User: The target is the enamine deaminase RidA from Alphaproteobacteria: MERFVQTNVLSKVVRRNDHVWVSGLTANDKTGDVGAQTSDILQQFDEYLAIAGTDRNRLIRVNVWLADIRDFPAMNAAWEAWVPKDNLPARATVEAKLGGQNSLVEMMAEAFV

The starting minibinder is: HLTAKDKRDAKRFAIILDAFADHELTPEEQAKALPFLRELLKNPNLPPRNRKNAQLVLKLSEITVRRHEEAERARRAAGLPPSRSAREAAAQ

The two are predicted to dock like this:
């Protein structure tokens, strides 16, 4: 089992055989609206998936947590602009109180290699 | 991994990595870390795990800083005030 970007409390990426888990991500720049924060996270997915030897075309599942479910349309517009149209993952989107300051969205991903 | 400087740099990088991974760094703080990360990656004694992590943190931070600066320029061009993080950085 490989672990990438390991901190004192978690690994940002875990790979076991042909399966990859990316830790829950919030935006690196939280000054933008939910669309901008979503796009920020999706760019992070591209980099974290690449370090594990995969990419967005091999997504299996994405979980989305919104601070306010009314932001779904703006989040989803950023998602639609990024997601491979021929390789859509399973997805769930729910409202939750997020742990980080000024975070409007959090997303977690699984992929295969 | 033998010099006193190598040990200090490893400790500083561990602090940056933890804060980055927890999404605690503002774009301005990420910008301040870039020179250190670039110099760290020039060190041939950097352990491979630290090198891989530093390369990722550098790349993601550069992307974040670039996008944030573009957004700040767009705010200025539209006559809007700077973002909170930009105002806080300027106050320091």
């Amino acid at each position: 089992m490989e672990r990438f970007v390991q901190t004192n409390v978690l690994s940002k990426v875990v790979r076991r055989n042909d399966h990859v888990w990316v830790s829950g991500l919030t935006a690196n720049d939280k000054t933008g609206d939910v669309g901008a924060q979503t796009s920020d996270i999706l760019q992070q997915f591209d980099e974290y998936l690449a370090i594990a030897g995969t990419d967005r075309n091999r997504l299996i599942r994405v979980n989305v947590w919104l601070a306010d479910i009314r932001d779904f349309p703006a989040m989803n517009a950023a998602w639609e602009a990024w997601v491979p149209k021929d390789n859509l993952p399973a997805r769930a989107t729910v409202e939750a109180k997020l742990g980080g300051q000024n975070s409007l969205v959090e997303m977690m991903a699984e992929a295969f290699v | 991994h033998l010099t006193a400087k190598d040990k200090r740099d490893a400790k500083r990088f561990a602090i940056i990595l933890d804060a980055f991974a927890d999404h605690e760094l503002t774009p301005e703080e990420q910008a301040k870390a870039l020179p250190f990360l670039r110099e760290l990656l020039k060190n041939p004694n950097l352990p491979p795990r630290n090198r891989k992590n530093a390369q990722l943190v550098l790349k993601l931070s550069e992307i974040t800083v670039r996008r944030h600066e573009e957004a700040e320029r767009a705010r200025r061009a539209a006559g809007l005030p700077p973002s909170r993080s930009a105002r806080e950085a300027a106050a320091q």

Reply: All structures and binding effects here are computed rather than measured, so they may be mistaken.

User: Should H23N/L56F go into affinity maturation?

Reply: Yes, it seems to boost predicted binding and becomes the incumbent. In the binder's loop, N23 keeps the histidine's hydrogen bond to the target's T26 backbone and trades bonds to K12 and N28 for ones to K30 and Q44. On helix 3, F56 moves from target E47 and Y48 to the hydrophobic F4, V5 and I51. Either edit could be responsible.

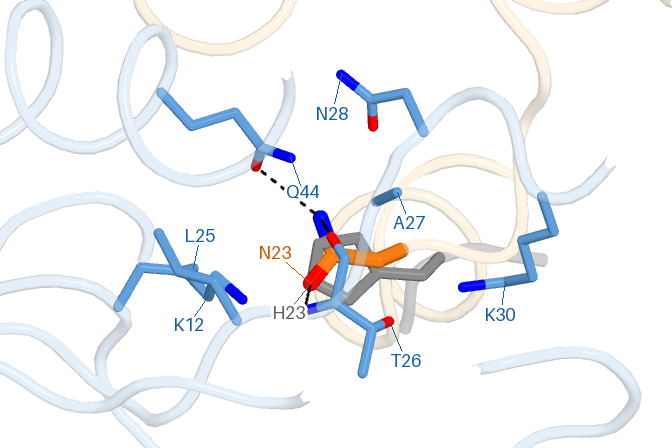
H23N is shown near target K12, T26, N28, K30 and Q44, with the old side chain gray, the new one orange and target residues blue. Throughout, dashed lines are the polar contacts of just the one model drawn; the text follows the consensus of the predictions, so the two can differ.

User: How does predicted affinity change with N23Y/N53S/R67Y?

Reply: It falls sharply, and no reliable pose emerges. The edits disturb N23's hydrogen-bond network, N53's bond to the target's Q6 backbone and R67's salt bridge with target E47. Any of these could matter.

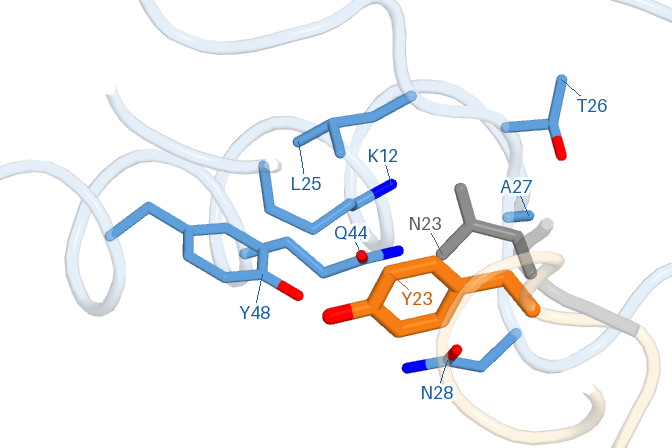
N23Y is laid onto the earlier pose near target T26, N28 and Q44.

User: Would the binder bind better or worse after F20H/D22E/F56Q?

Reply: Neither, it is predicted to be similar, so the incumbent stays. H20 gives up target V5 and grazes Y48, while E22 remains peripheral. Q56 loses target I51 but still lies against F4 and V5, and its new bond to the V5 backbone may compensate.

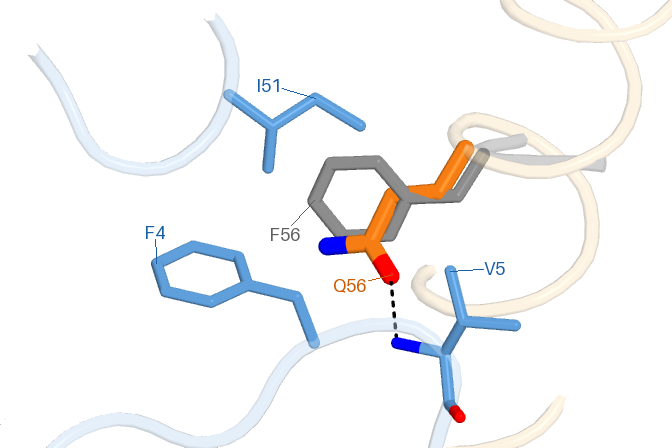
F56Q is shown with target F4, V5 and I51.

User: Does L17I/E24P/R49P outperform the incumbent?

Reply: No, it is predicted to do far worse, with no dependable pose. Binder L17 and R49 had rested against target T7 and Q6, and E24 only brushed K30 and G100. Proline might distort helix 3 or the loop beside N23.

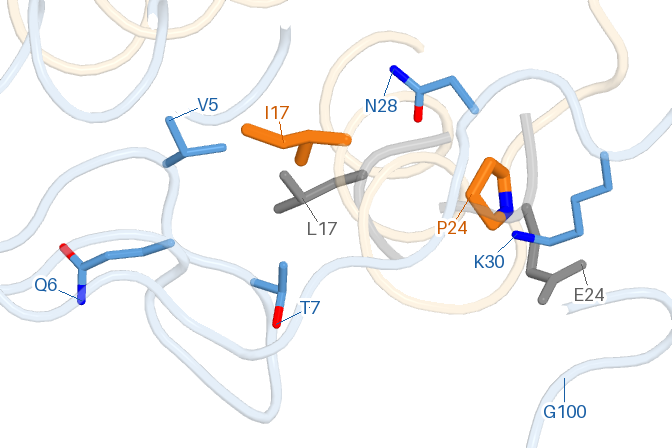
L17I/E24P is shown near target T7, K30 and G100.

User: Rate F20L/T26S: helps, hurts or neutral?

Reply: It hurts badly in the prediction, leaving the pose uncertain. Binder F20 had covered target V5, whereas binder T26 hardly reached N28. Leucine may be a poor substitute for a flat ring on helix 1.

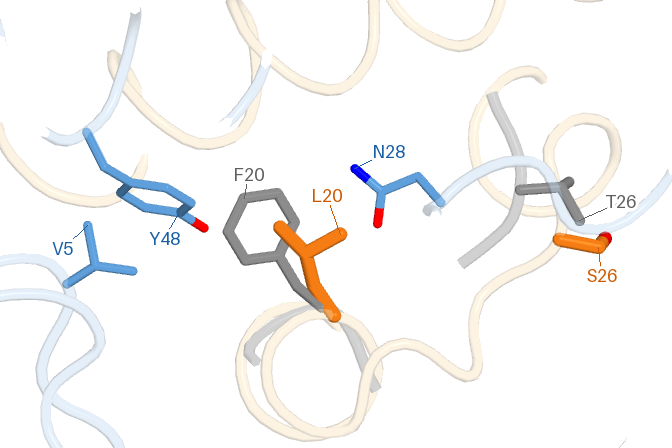
F20L/T26S is shown near target V5, N28 and Y48.

User: Is L25E/T64L/E88D worth taking forward?

Reply: It is optional, as predicted binding seems unaffected, and the incumbent stays. L64 sits against target N28 and Q44, where threonine only skimmed N28, without evident benefit. Binder position 25 still grazes N28, and D88 loses a faint contact with target T31.

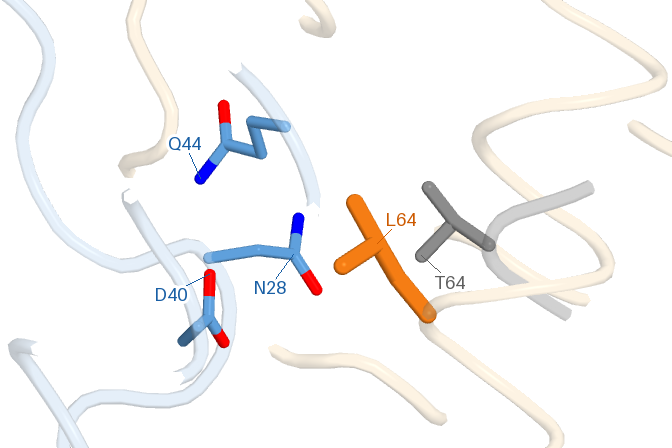
T64L is shown with target N28, D40 and Q44.

User: What does L25R/T26V/R84V do to predicted affinity?

Reply: It falls. On helix 4, V84 scarcely reaches target T31, which arginine lay against. Binder V26 loses a light touch on target N28, while R25 keeps one. These small changes do not single out a cause.

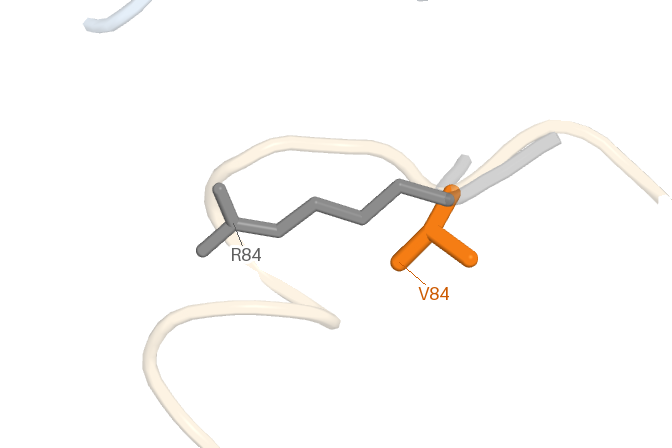
R84V is shown with the old binder laid onto the new pose and no target residue close enough to draw.

User: Is binding better or worse after F56L/S85A/E88R?

Reply: Better, by prediction, and this becomes the incumbent. The restored L56 covers target F4, V5 and I51 as phenylalanine did, so that patch seems not to need a ring. Binder K52 gains contact with F4, while A85 and R88 remain marginal near target T31. The contacts do not clearly explain the gain.

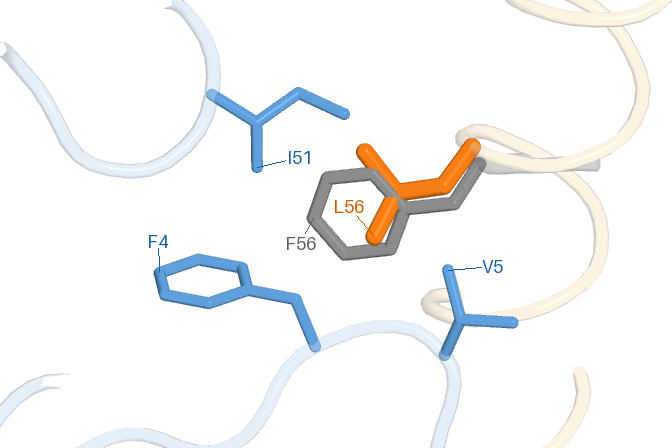
F56L is shown with target F4, V5 and I51.

User: Is it correct that N23H/R67K/A85H beats the incumbent?

Reply: No, it is expected to underperform greatly, and no trustworthy pose appears. N23 had bonded to target T26, N28, K30 and Q44, and R67 had paired with E47. Their replacements may not reproduce that geometry, or H85 may crowd target D29 and T31.

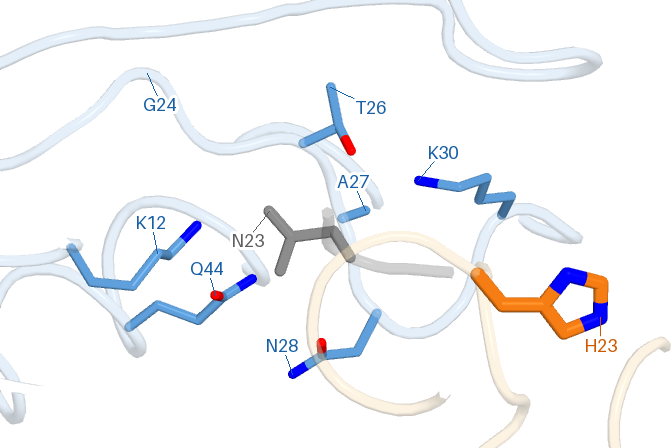
N23H is laid onto the earlier pose near target T26, N28, K30 and Q44.

User: Does F20L/R84E/R88N help, hurt or make no difference?

Reply: It hurts predicted binding severely, with no settled pose. Binder F20 had contacted target V5, R84 had bonded to the T31 backbone, and R88 only brushed T31. A second collapse involving F20L casts suspicion on it, though E84 might also be repelled by target D29.

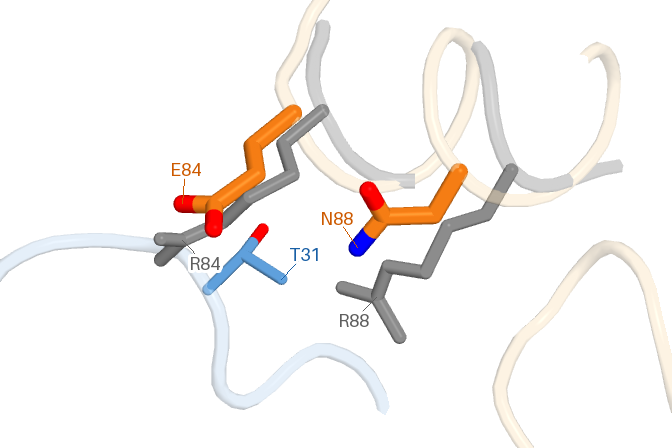
R84E/R88N is shown near target T31.

User: Should N23G/L60I be carried forward?

Reply: No, it seems to undermine predicted binding heavily, and the pose shifts. G23 loses all the asparagine's hydrogen bonds and only skims target T26 and K30. On helix 3, I60 keeps target E47 and Y48 but loses I51. Both anchors plausibly suffer.

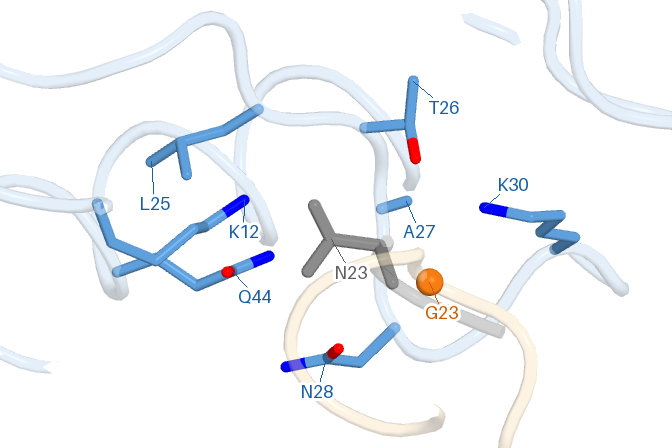
N23G is shown with target T26, N28, K30 and Q44.

User: Describe the change in predicted affinity from N53H/L60I/T64S.

Reply: It drops steeply. H53 bonds to the target's V5 backbone instead of Q6, and S64 loses threonine's hydrogen bond to target N28. I60 again misses target I51, suggesting that branching near the backbone fits this spot less well than leucine's shape.

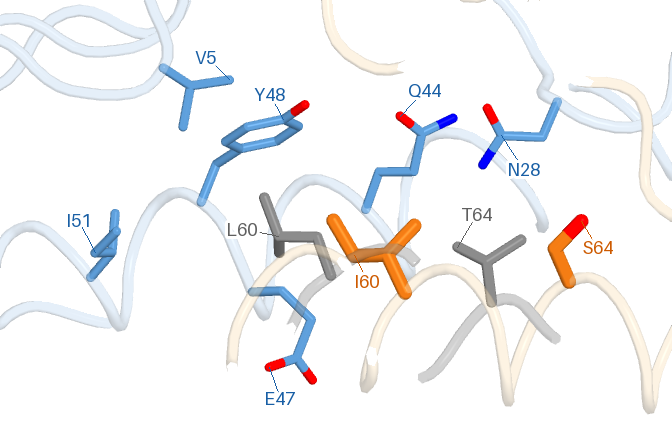
L60I/T64S is shown with target N28, Q44, E47, Y48 and I51.

User: Would T26N/Q30Y/T64A strengthen or weaken binding?

Reply: It would apparently weaken it greatly, in the model. Binder Y30 gains a hydrogen bond to target N28, but A64 and N23 both lose theirs, and binder N26 barely reaches it. The tyrosine may displace better partners, or alanine may be too small.

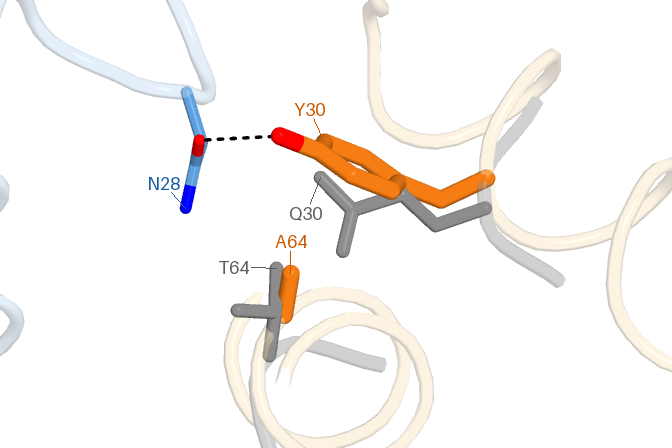
Q30Y/T64A is shown with target N28.

User: Does L56Y/I63T/H68K do better than the incumbent?

Reply: No, predicted performance is on par, so the incumbent stays. Y56 keeps target F4, V5 and I51, and T63 keeps E47. K68 adds a salt bridge to target D29, perhaps offset by binder F20 losing V5 and K52 losing R3 and F4.

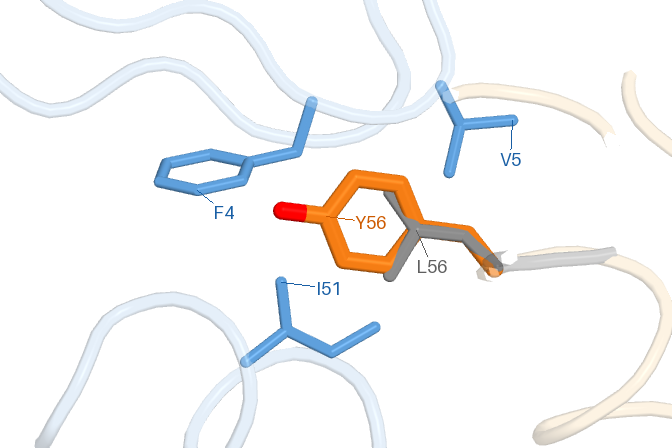
L56Y is shown with target F4, V5 and I51.

User: How would you rate T26S/E28P/R88I?

Reply: It helps predicted binding and becomes the incumbent. The contacts do not explain why: binder S26 and I88 still only graze target N28 and T31, and position 28 makes no lasting contact before or after. Proline might steady the start of helix 2. T26S is evidently tolerated here, which adds to the suspicion on F20L.

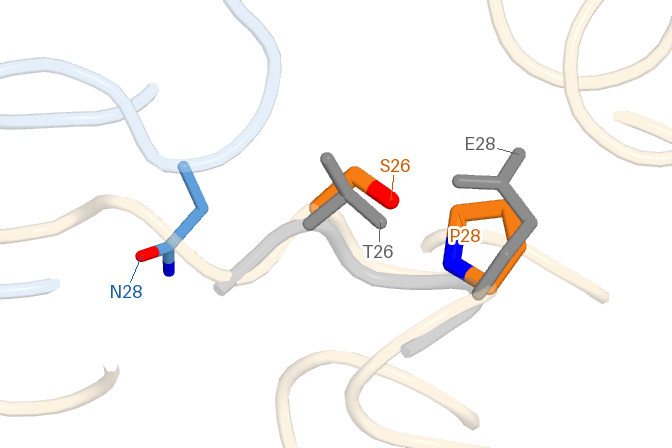
T26S/E28P is shown near target N28.

User: Does L56V/L60F belong in the next round?

Reply: No, it seems to reduce predicted binding. The shorter V56 loses target F4, and binder Q30 loses its bond to N28. F60 keeps leucine's partners, target E47, Y48 and I51, though its bulk may fit them less well.

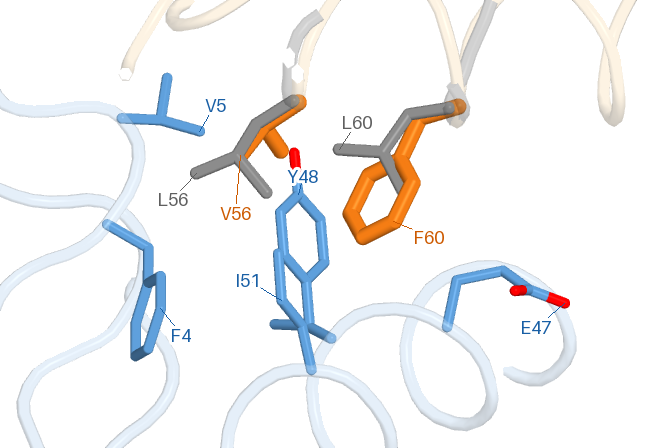
L56V/L60F is shown with target F4, V5, E47, Y48 and I51.

User: What happens to predicted affinity with S26E/N53H/A85M?

Reply: It plunges, and the pose becomes unreliable. Binder S26 and A85 had only light contacts, near target N28 and D29, whereas N53 bonded to the Q6 backbone. Every replacement of N53 accompanies a large loss, hinting that its short amide matters, though it never changes alone.

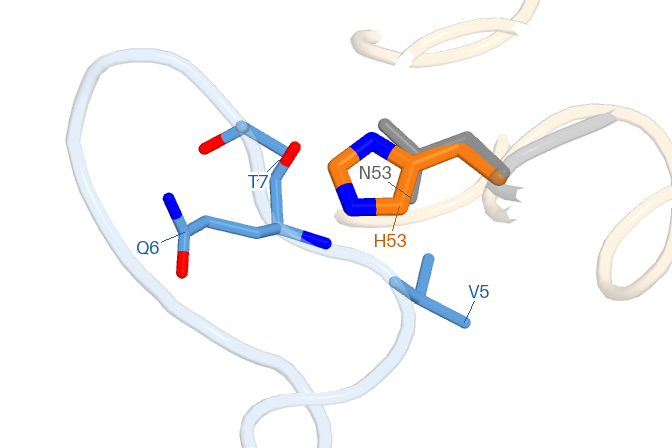
N53H is laid onto the earlier pose near target V5, Q6 and T7.

User: Would D22I/A85S leave binding better or worse?

Reply: Much worse, according to the prediction. S85 gains a hydrogen bond to target D29, and I22 loses a faint contact with target T26, which hardly explains the drop. Since earlier incumbents carry S85 and glutamate is tolerated at 22, a hydrophobic residue there is the likelier problem.

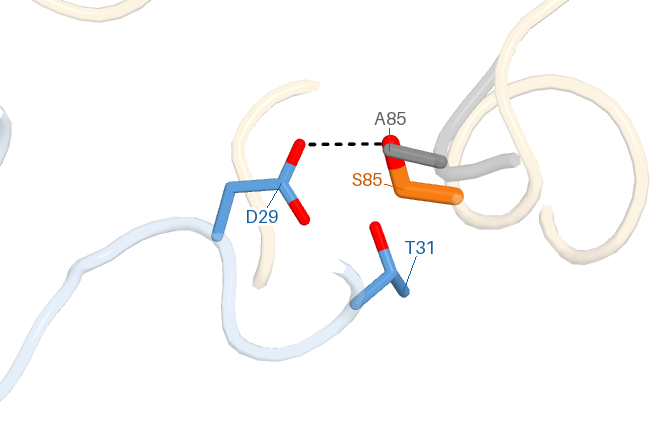
A85S is shown with target D29 and T31.

User: Is R49V/I63L/R84G an improvement on the incumbent?

Reply: No, it is predicted to be on par, and the incumbent stays. V49 still brushes target Q6, and L63 keeps E47. G84 nearly lets go of target T31, so arginine's contact there appears dispensable.

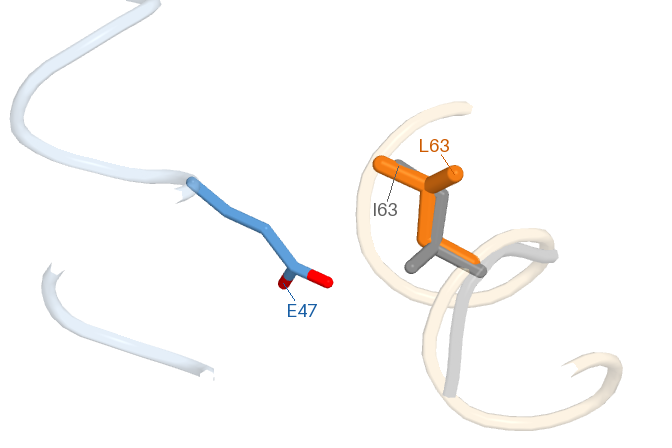
I63L is shown with target E47.

User: Which design is best overall, and what does this target want?

Reply: The best carries H23N/T26S/E28P/S85A/E88I and is predicted to bind far better than the start: HLTAKDKRDAKRFAIILDAFADNELSPPEQAKALPFLRELLKNPNLPPRNRKNAQLVLKLSEITVRRHEEAERARRAAGLPPSRAARIAAAQ

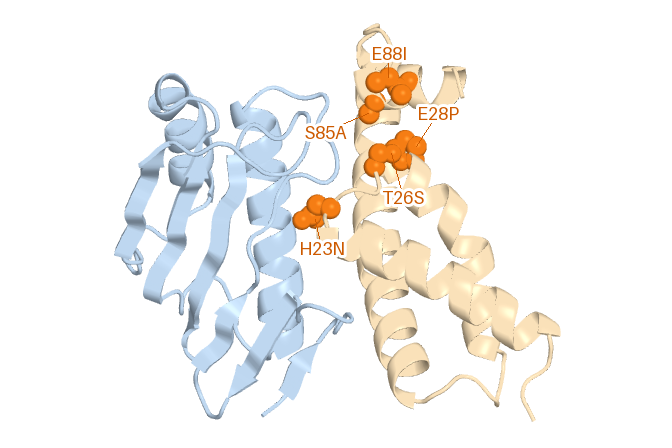
The whole final complex shows the target in pale blue, the binder in pale orange and side chains that differ from the start as orange spheres.

The predictions favor short amides at two binder positions: N23, bonding to target T26, N28, K30 and Q44, and N53, bonding to the Q6 backbone. They favor leucine at 60, against target E47, Y48 and I51, and arginine at 67, paired with E47. Position 56 seems to need enough length to reach target F4 as well as V5, with leucine, phenylalanine, tyrosine and glutamine all tolerated. A ring at 20 appears preferred, as do Q30 and threonine or leucine at 64, around target N28. Binder A21 and K52 add hydrogen bonds to target K12 and R3, while positions 63 and 88 look permissive.

The predictions argue against replacing N23, N53, L60 or R67, and against leucine at 20, isoleucine at 22, very small residues at 64 and bulky ones at 85. Because the edits always come in groups, each of these preferences remains an inference.